# Nanobody variants against a Parcubacteria Zn-dependent hydrolase

Target, a Zn-dependent hydrolase from the Parcubacteria group: MIVTWYGEGCFKFQNGETTLLTDLPDMSSGLTAPRGKVSVYVKTLTPWPTEDEHNNAEVMVIGAGEYDVQGVRIKGFELAEESSKNFFKTIYVVVWDDITIGLLGHVSSPVPPASLEHFEEIDVLVTPAGGDPFIDQKELIKLVKQLNPKIYIPSFYKINGLKRKSADAKEVLEALNGGSEKPEEKFVFKKKDLAEIKKTKVVTLKT

Starting nanobody, numbered sequentially along the chain: DVQLQASGGGSVQAGGSLRLSCVASQNISNFTLLGWYRQVPGSQRERVALIYEGVPMYAGSVEGRFTISRDNAKNSIYLQMNNLKPEDSAVYYCRANGDDDYWGQGTQVTVSS

Computed backbone of the complex, before any changes:
């Protein structure tokens, strides 16, 4: 599996010819969105009523439910306490080639215990790590340690070119024993590689 | 540089309403984050209501009572506050976050029992 980051919540997960893309950046962000067709587009923050998305996705996953697209199994769970009549927030568990990916997306508060039941056995966990307006960094550190994923990937933190002033992820990375890791162009792994991991491996990506 | 001028604060009894306004010195359409924070003396500023990438989001304590909006033609951000409670008493600060992070000077809201 190949993981690439485009900033904020925008990740591309690729396995063979199948691609999953998350949360395209807004035009105001100063980020460059990936181009080309994708198999699945997943939104963790959905305005209501929805607008047309400027993307080339075969399938759009914009909320709670169960989806199966080309062997990519996706379960979406609404964060009801963080949602309203005008928008909803969704967290996802993606099972793909026996790899389990947890996407906490735009979470801004500690995740309710009932919602965490779905994230007990996560191989790859992706969460906001830049603090406000998303989950507090100290609360996030507790959550990641509780979920104990094989791989942790931070999102929604300060990077060069982002036109949103945000905290960096240094405090989060240090608390998770990842403060010395070099950012990677892409993260490439197989399910077998995860068996060797005894403590959560922090992976930081370049955009 | 962007200057933010906050206004509309005041004293009101519990159950009352106030409307806060924040006027920017230039175009606000390019900011990724627009919103309102509040601070009680001795505490950190807390998030109240934000527009993130065009999506309005609210703190749980104000959900259903407060409404954030904007008027790009007037370079203005608003906070309609209904059913006010004594715990809503604070200095309210508007924010515009984009290339740089700008804060208004604050406006005092006082809610009496």
């Amino acid at each position: 599996m190949i993981v690439t980051w485009y900033g904020e919540g925008c990740f591309k997960f690729q396995n063979g010819e199948t691609t999953l893309l998350t949360d395209l950046p807004d035009m105001s962000s100063g980020l460059t969105a990936p181009r080309g067709k994708v198999s699945v587009y997943v939104k963790t923050l959905t305005p209501w009523p929805t607008e047309d998305e400027h993307n080339n996705a075969e399938v759009m996953v914009i909320g709670a439910g169960e989806y199966d697209v080309q062997g990519v199994r996706i379960k979406g769970f609404e964060l009801a306490e963080e949602s309203s009549k005008n928008f909803f927030k969704t967290i996802y568990v993606v099972v793909w080639d026996d790899i389990t990916i947890g996407l906490l997306g735009h979470v801004s508060s500690p995740v309710p215990p009932a919602s965490l039941e779905h994230f007990e056995e996560i191989d790859v966990l992706v969460t906001p790590a830049g603090g406000d307006p998303f989950i507090d960094q100290k609360e996030l550190i507790k959550l990641v340690k509780q979920l104990n994923p094989k791989i942790y990937i931070p999102s929604f933190y300060k990077i060069n070119g982002l036109k949103r002033k945000s905290a960096d992820a240094k405090e989060v990375l240090e608390a998770l024993n990842g403060g010395s890791e070099k950012p990677e162009e892409k993260f490439v792994f197989k399910k077998k590689d995860l068996a060797e991991i005894k403590k959560t491996k922090v992976v930081t990506l370049k955009t | 540089d962007v200057q933010l001028q906050a206004s509309g604060g005041g004293s009101v009894q519990a159950g009352g309403s106030l409307r806060l306004s924040c006027v920017a010195s230039q175009n606000i359409s390019n900011f990724t984050l627009l919103g309102w924070y509040r601070q009680v003396p001795g505490s950190q500023r807390e998030r109240v209501a934000l527009i993130y990438e065009g999506v309005p989001m609210y703190a749980g304590s104000v959900e259903g009572r407060f409404t954030i909006s904007r008027d790009n033609a007037k370079n203005s951000i608003y906070l309609q506050m209904n059913n006010l409670k004594p715990e809503d008493s604070a200095v309210y600060y508007c924010r515009a976050n984009g290339d740089d992070d700008y804060w208004g000077q604050g406006t005092q809201v006082t809610v009496s029992s």

All structures and binding effects described here were computed and would need confirmation by experiment.

## CDR2

The first mutant was Tyr52Thr+Glu53Lys. Binder Tyr52 had hydrogen-bonded to target Glu8 and lain against Leu45, His106, Phe134 and Arg164. Binder Glu53 had bonded to the backbone of target Asp26, close to the like charge of Glu8. Should the binder carry both replacements, its affinity was predicted to fall sharply, so the starting design remained the running best. No reliable pose emerged. Threonine was probably too small to fill the ring's place, although the charge reversal may also have contributed.

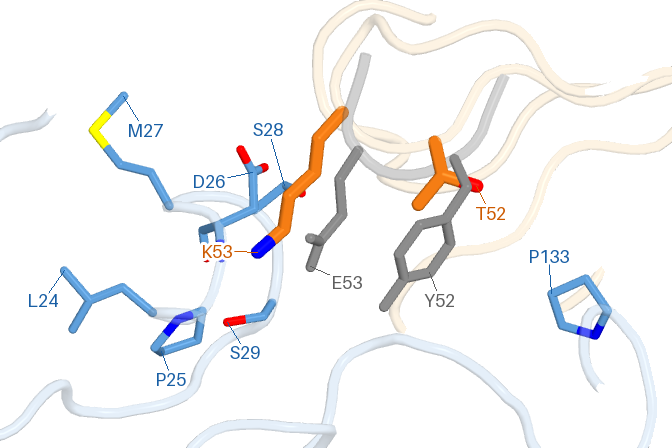
Tyr52Thr+Glu53Lys overlaid on the earlier pose near target Asp26, Ser28 and Pro133, with old side chains gray, new ones orange and target residues blue. These views use one predicted model apiece and draw its polar contacts as dashes; the text follows the consensus of the predictions, so the two can differ.

Tyr52Phe+Pro56Phe removed the hydroxyl of the same tyrosine and replaced a proline that grazed target Asn86 and Phe87. For this variant, the interface was predicted to bind better, and it became the running best. Binder Phe52 rested on target Pro133, Phe134 and Arg164, while Phe56 only brushed Phe87. Binder Glu53 gained a hydrogen bond to target His106, although binder Thr32 and Asp99 lost theirs to target Ser28 and Lys163, respectively. A nonpolar ring may have suited the proline and phenylalanine surface, but neither replacement was tested alone.

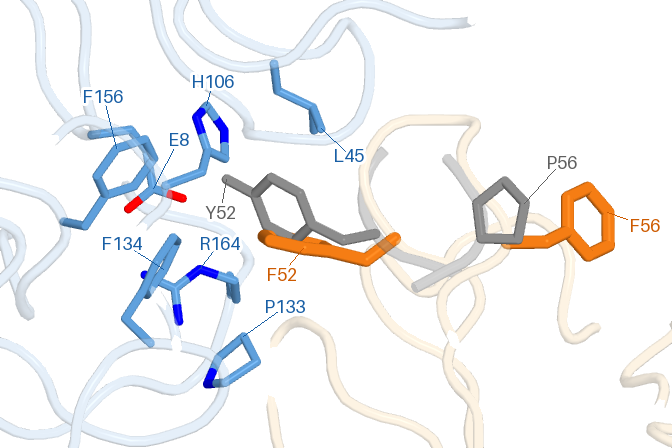
Tyr52Phe+Pro56Phe with target His106, Pro133, Phe134 and Arg164.

## Polar positions in CDR3 and CDR2

Arg95Glu+Asp99Arg reversed two charges. Binder Arg95 had formed a salt bridge with target Asp132, and binder Asp99 had lightly touched target Lys163 and Lys165. The expected effect on affinity was strongly detrimental. The complex could not be modelled with confidence, plausibly because each new side chain would face its own charge.

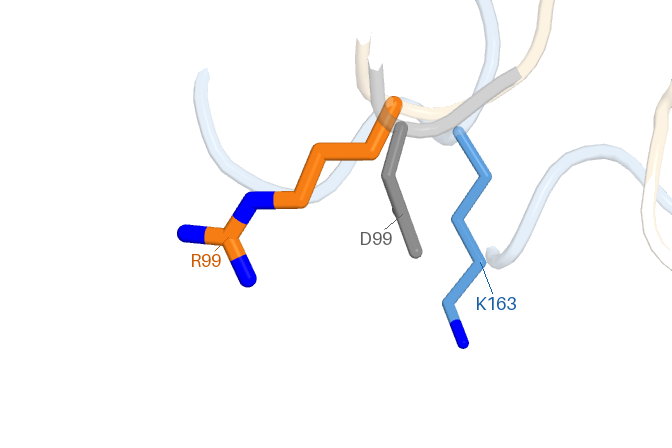
Asp99Arg overlaid on the earlier pose beside target Lys163.

Phe56Asn+Asp99Glu changed two marginal residues, one skimming target Phe87 and the other the two target lysines. Relative to the running best, predicted binding improved, and both replacements were carried forward. Binder Glu99 lay against target Lys163 and formed a salt bridge with it, whereas Asn56 remained peripheral. The extra methylene probably brought the carboxylate within reach of the lysine, though a contribution from Asn56 could not be excluded.

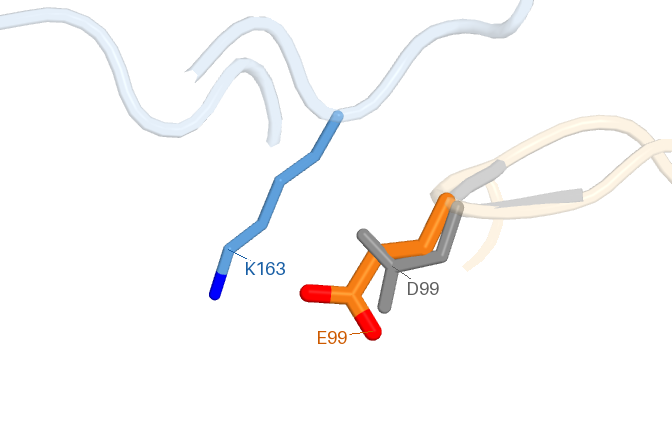
Asp99Glu beside target Lys163.

In Glu53Trp+Asn97Asp, the original glutamate had contacted target Leu45 and hydrogen-bonded to His106. The asparagine had leaned on target Lys165 and bonded to its backbone. The computation placed this mutant far below the running best. It gave no dependable pose. A bulky indole may have crowded the site beside target His106, and aspartate lacked the hydrogen-bond donor of the asparagine amide.

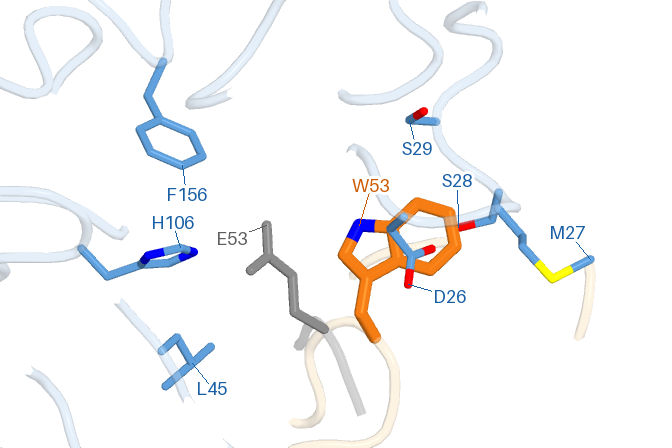
Glu53Trp overlaid on the earlier pose among target Asp26, Leu45, His106 and Phe156.

## CDR1 and its neighboring loops

Thr32Val+Phe52Tyr removed one hydroxyl and restored another. Binder Thr32 had touched target Ser28 and bonded to the Lys163 backbone, while binder Phe52 had covered target Pro133, Phe134 and Arg164. The pair was predicted to render the binder less potent than the running best. Val32 contacted target Ser28 and Arg164 but could not make the hydrogen bond. Tyr52 lay against target Leu45, His106 and Phe134, and binder Glu53 lost its Leu45 and His106 contacts and approached the like charge of target Asp26. As in the starting design, tyrosine seemed to compete with its neighbor for His106.

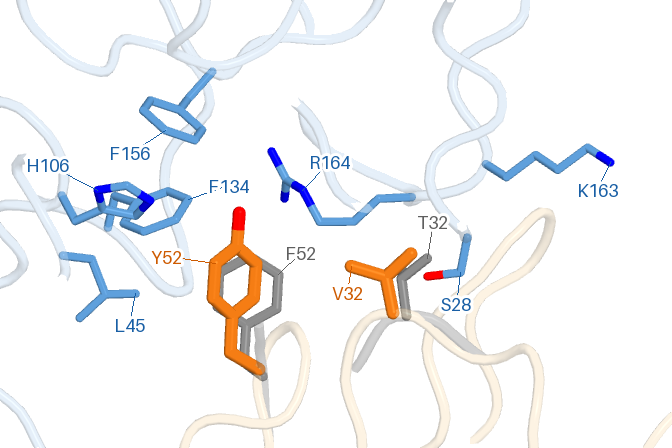
Thr32Val+Phe52Tyr with target Ser28, Leu45, His106, Phe134 and Lys163.

Asn97His+Glu99Tyr put rings in place of the binder residues that bonded to the backbone of target Lys165 and paired with Lys163. With both replacements, affinity was expected to drop steeply. No trustworthy pose was found. Tyrosine could not keep the salt bridge, and histidine may have fitted poorly against the target backbone.

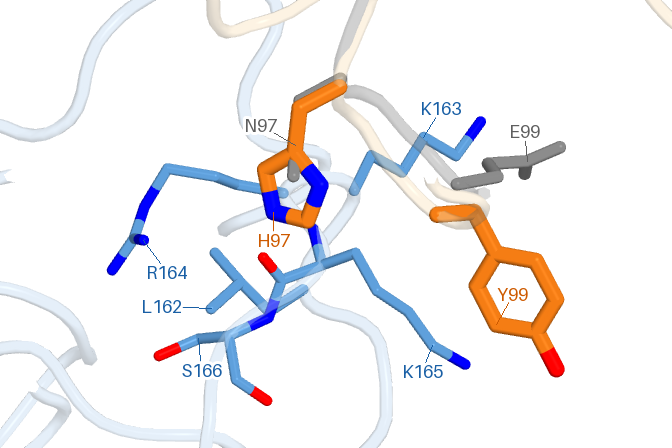
Asn97His+Glu99Tyr overlaid on the earlier pose along target Leu162 to Ser166.

Leu33Val+Gly98Leu shortened a leucine that rested on target Pro133 and added a side chain to a glycine that bonded, backbone to backbone, with target Lys165. The modelled interface of this variant bound much worse. Val33 contacted target Arg164 instead of Pro133, and binder Arg47 lost its bond to the target Ser108 backbone and its packing against Asp132. Leu98 kept the backbone bond, added another to target Arg164 and touched Lys163. These gains apparently did not offset the loosening around Pro133, or a possible cost of losing glycine's flexibility.

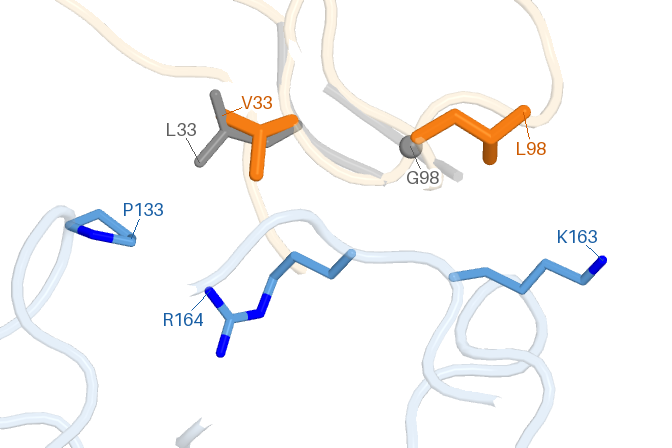
Leu33Val+Gly98Leu with target Pro133, Lys163 and Arg164.

## CDR3 and the edge of CDR2

Asn56Ile+Gly98Glu altered the same backbone-bonded glycine and an asparagine in slight contact with target Phe87. The computed effect on affinity was severely detrimental. Both positions kept their contacts, and binder Thr32 gained one with target Arg164, so the contacts did not explain the result. Position 98 may have needed a backbone shape that glycine adopts most easily. The added acid formed no salt bridge, despite the basic target loop nearby.

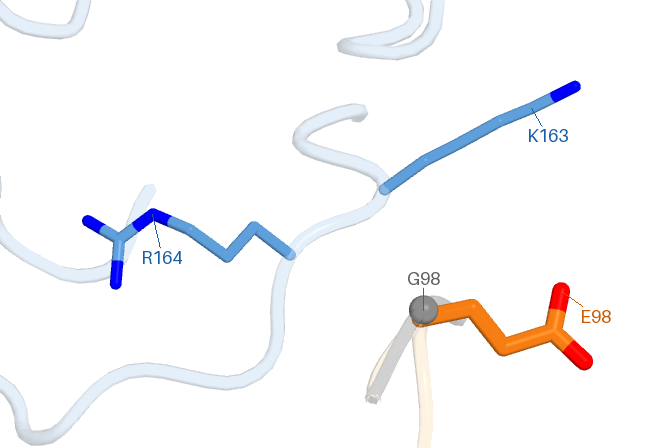
Gly98Glu near target Lys163 and Arg164.

Glu53Ser+Asp100Trp replaced the binder's partner for target Leu45 and His106, together with an aspartate that just reached target Lys165. Predicted binding deteriorated relative to the running best. Ser53 only grazed target Asp26, Leu45 and His106, and Trp100 made no more contact than the aspartate had. Binder Glu99 also stopped packing against target Lys163, although Gly98 gained a backbone bond to target Arg164. Serine was probably too short to bond with His106.

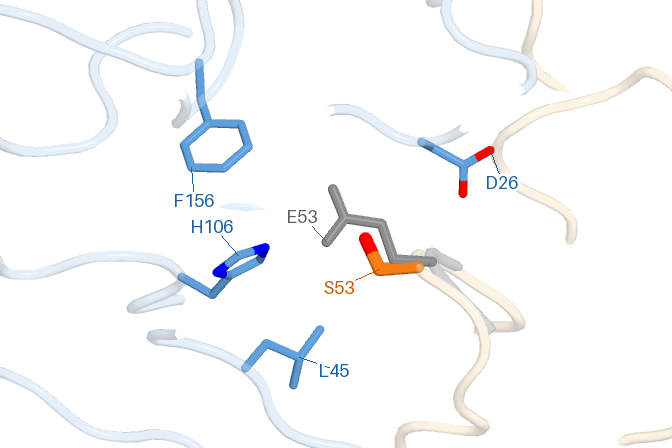
Glu53Ser with target Asp26, Leu45, His106 and Phe156.

Arg95Tyr+Asn97Glu exchanged the arginine paired with target Asp132 and the asparagine bonded to the target Lys165 backbone. The prediction put this mutant well below the running best, by a large margin. Its pose was unresolved. As with Arg95Glu, removing the positive charge opposite Asp132 was a likely cause, although the longer acid at position 97 could have shared the responsibility.

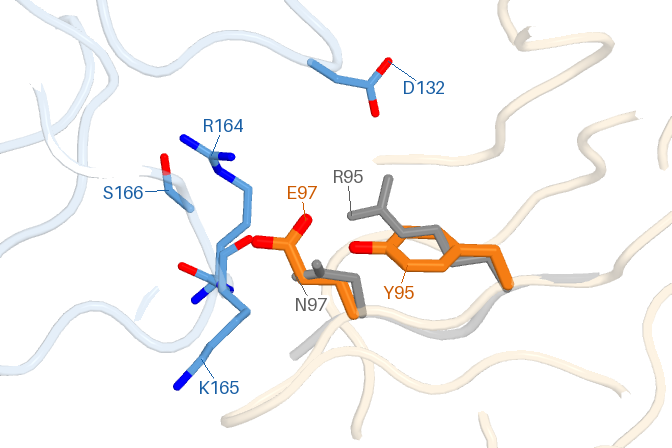
Arg95Tyr+Asn97Glu overlaid on the earlier pose near target Asp132, Arg164 and Lys165.

Asn97Phe+Gly98Asn changed both binder residues that hydrogen-bonded to the backbone of target Lys165. Together they were expected to make the binder far less potent. Phe97 lay against target Pro133, Arg164 and Lys165 but lost the hydrogen bond, while Asn98 retained its own. Broader packing seemingly could not make up for the missing polar contact, the missing glycine, or both.

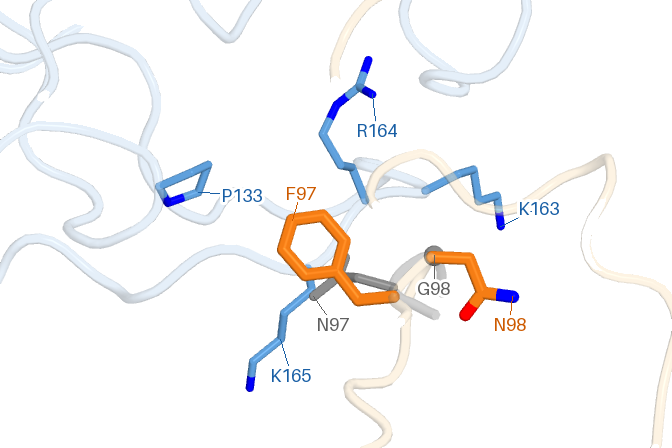
Asn97Phe+Gly98Asn with target Pro133, Lys163, Arg164 and Lys165.

Asn56Val+Asn97Asp replaced two asparagines, one at the fringe of target Phe87 and one bonded to target Lys165. If the binder carried this pair, its affinity was predicted to fall. Val56 stayed marginal, and Asp97 kept a bond to the target Lys165 backbone while also touching Arg164. However, the backbone bond of binder Gly98 moved from target Lys165 to Arg164, and binder Glu53 lost contact with target Leu45. A subtle shift of the loops may have been responsible. Because Asp97 allowed a pose here, Trp53 was the likelier disruption in Glu53Trp+Asn97Asp.

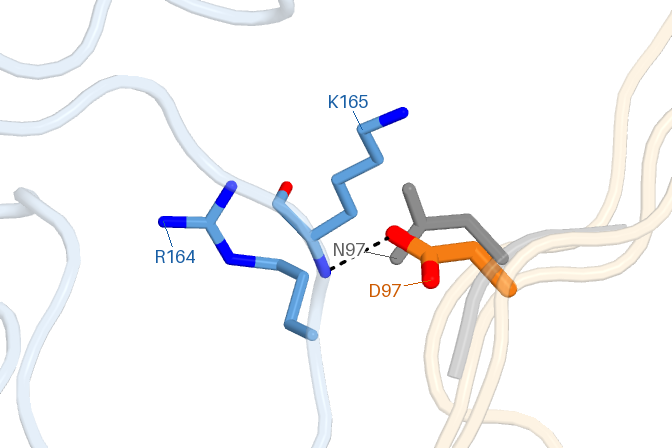
Asn97Asp beside target Arg164 and Lys165.

## CDR1 and the flanks of CDR2

Thr32Ser+Phe52Val reduced the size of two binder residues. The threonine had contacted target Ser28 and the Lys163 backbone, and the phenylalanine had contacted target Pro133, Phe134 and Arg164. For this variant, the interface was computed to bind worse. Ser32 touched only target Arg164, and Val52 made no persistent contact. Like threonine earlier, valine appeared too small to stand in for the ring.

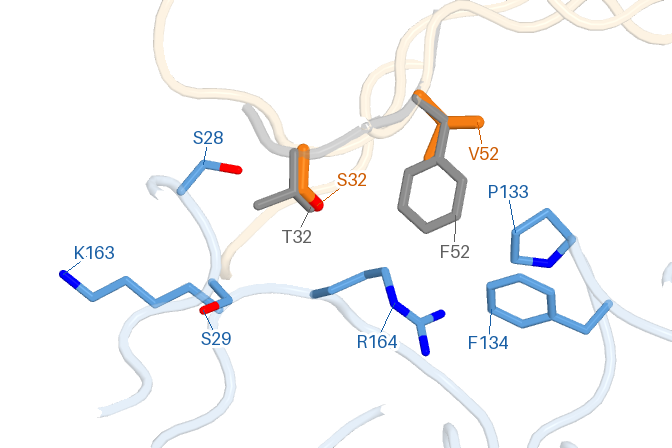
Thr32Ser+Phe52Val with target Ser28, Pro133, Phe134, Lys163 and Arg164.

Leu50Thr+Asn56Asp changed binder residues that lightly touched target Pro133 and Phe87, respectively. The predicted effect on affinity was detrimental. Thr50 had no stable target contact, and Asp56 remained at the margin. Binder Arg47 lost its bond to the target Ser108 backbone and its packing against Asp132, and binder Glu53 drew away from target Leu45. Leu50 may have supported its neighbors, although the new charge at position 56 could also have mattered.

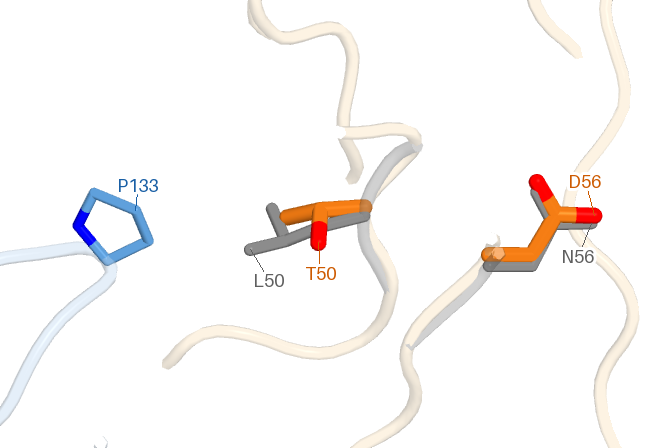
Leu50Thr+Asn56Asp with target Pro133.

## The complex as a whole

The best design differed from the start by Tyr52Phe+Pro56Asn+Asp99Glu. It was predicted to bind far better, with a confidently modelled interface.

Final sequence: DVQLQASGGGSVQAGGSLRLSCVASQNISNFTLLGWYRQVPGSQRERVALIFEGVNMYAGSVEGRFTISRDNAKNSIYLQMNNLKPEDSAVYYCRANGEDDYWGQGTQVTVSS

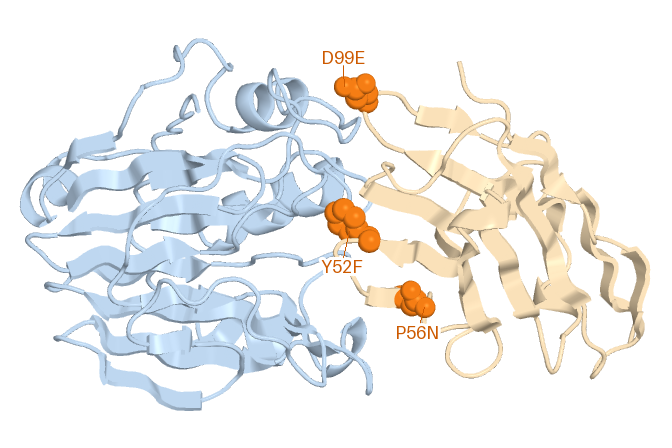
The final complex, with the target in pale blue, the binder in pale orange and the side chains that differ from the start as orange spheres.

Every mutant carried two replacements, so preferences at single positions remained inferences. Around target Pro133 and Phe134, the predictions favored a nonpolar ring at binder position 52, with leucines retained at 33 and 50. Binder Val55 and Met57, never varied, covered target Leu45 and Phe87, while position 56 made little contact whatever its side chain.

The predictions also favored matched charges and polar groups of sufficient reach. Target Asp132 was met by binder Arg95 and by the unvaried framework residues Tyr37 and Arg47, and target His106 by binder Glu53. The basic loop from target Lys163 to Lys165 was best served by binder Thr32, Asn97 and Gly98 bonding to its backbone, with Glu99 pairing with Lys163. The changes to avoid, on these predictions, were removing the positive charge at 95, shrinking the ring at 52, losing the acid at 53 or 99, substituting Asn97 and placing a side chain at 98.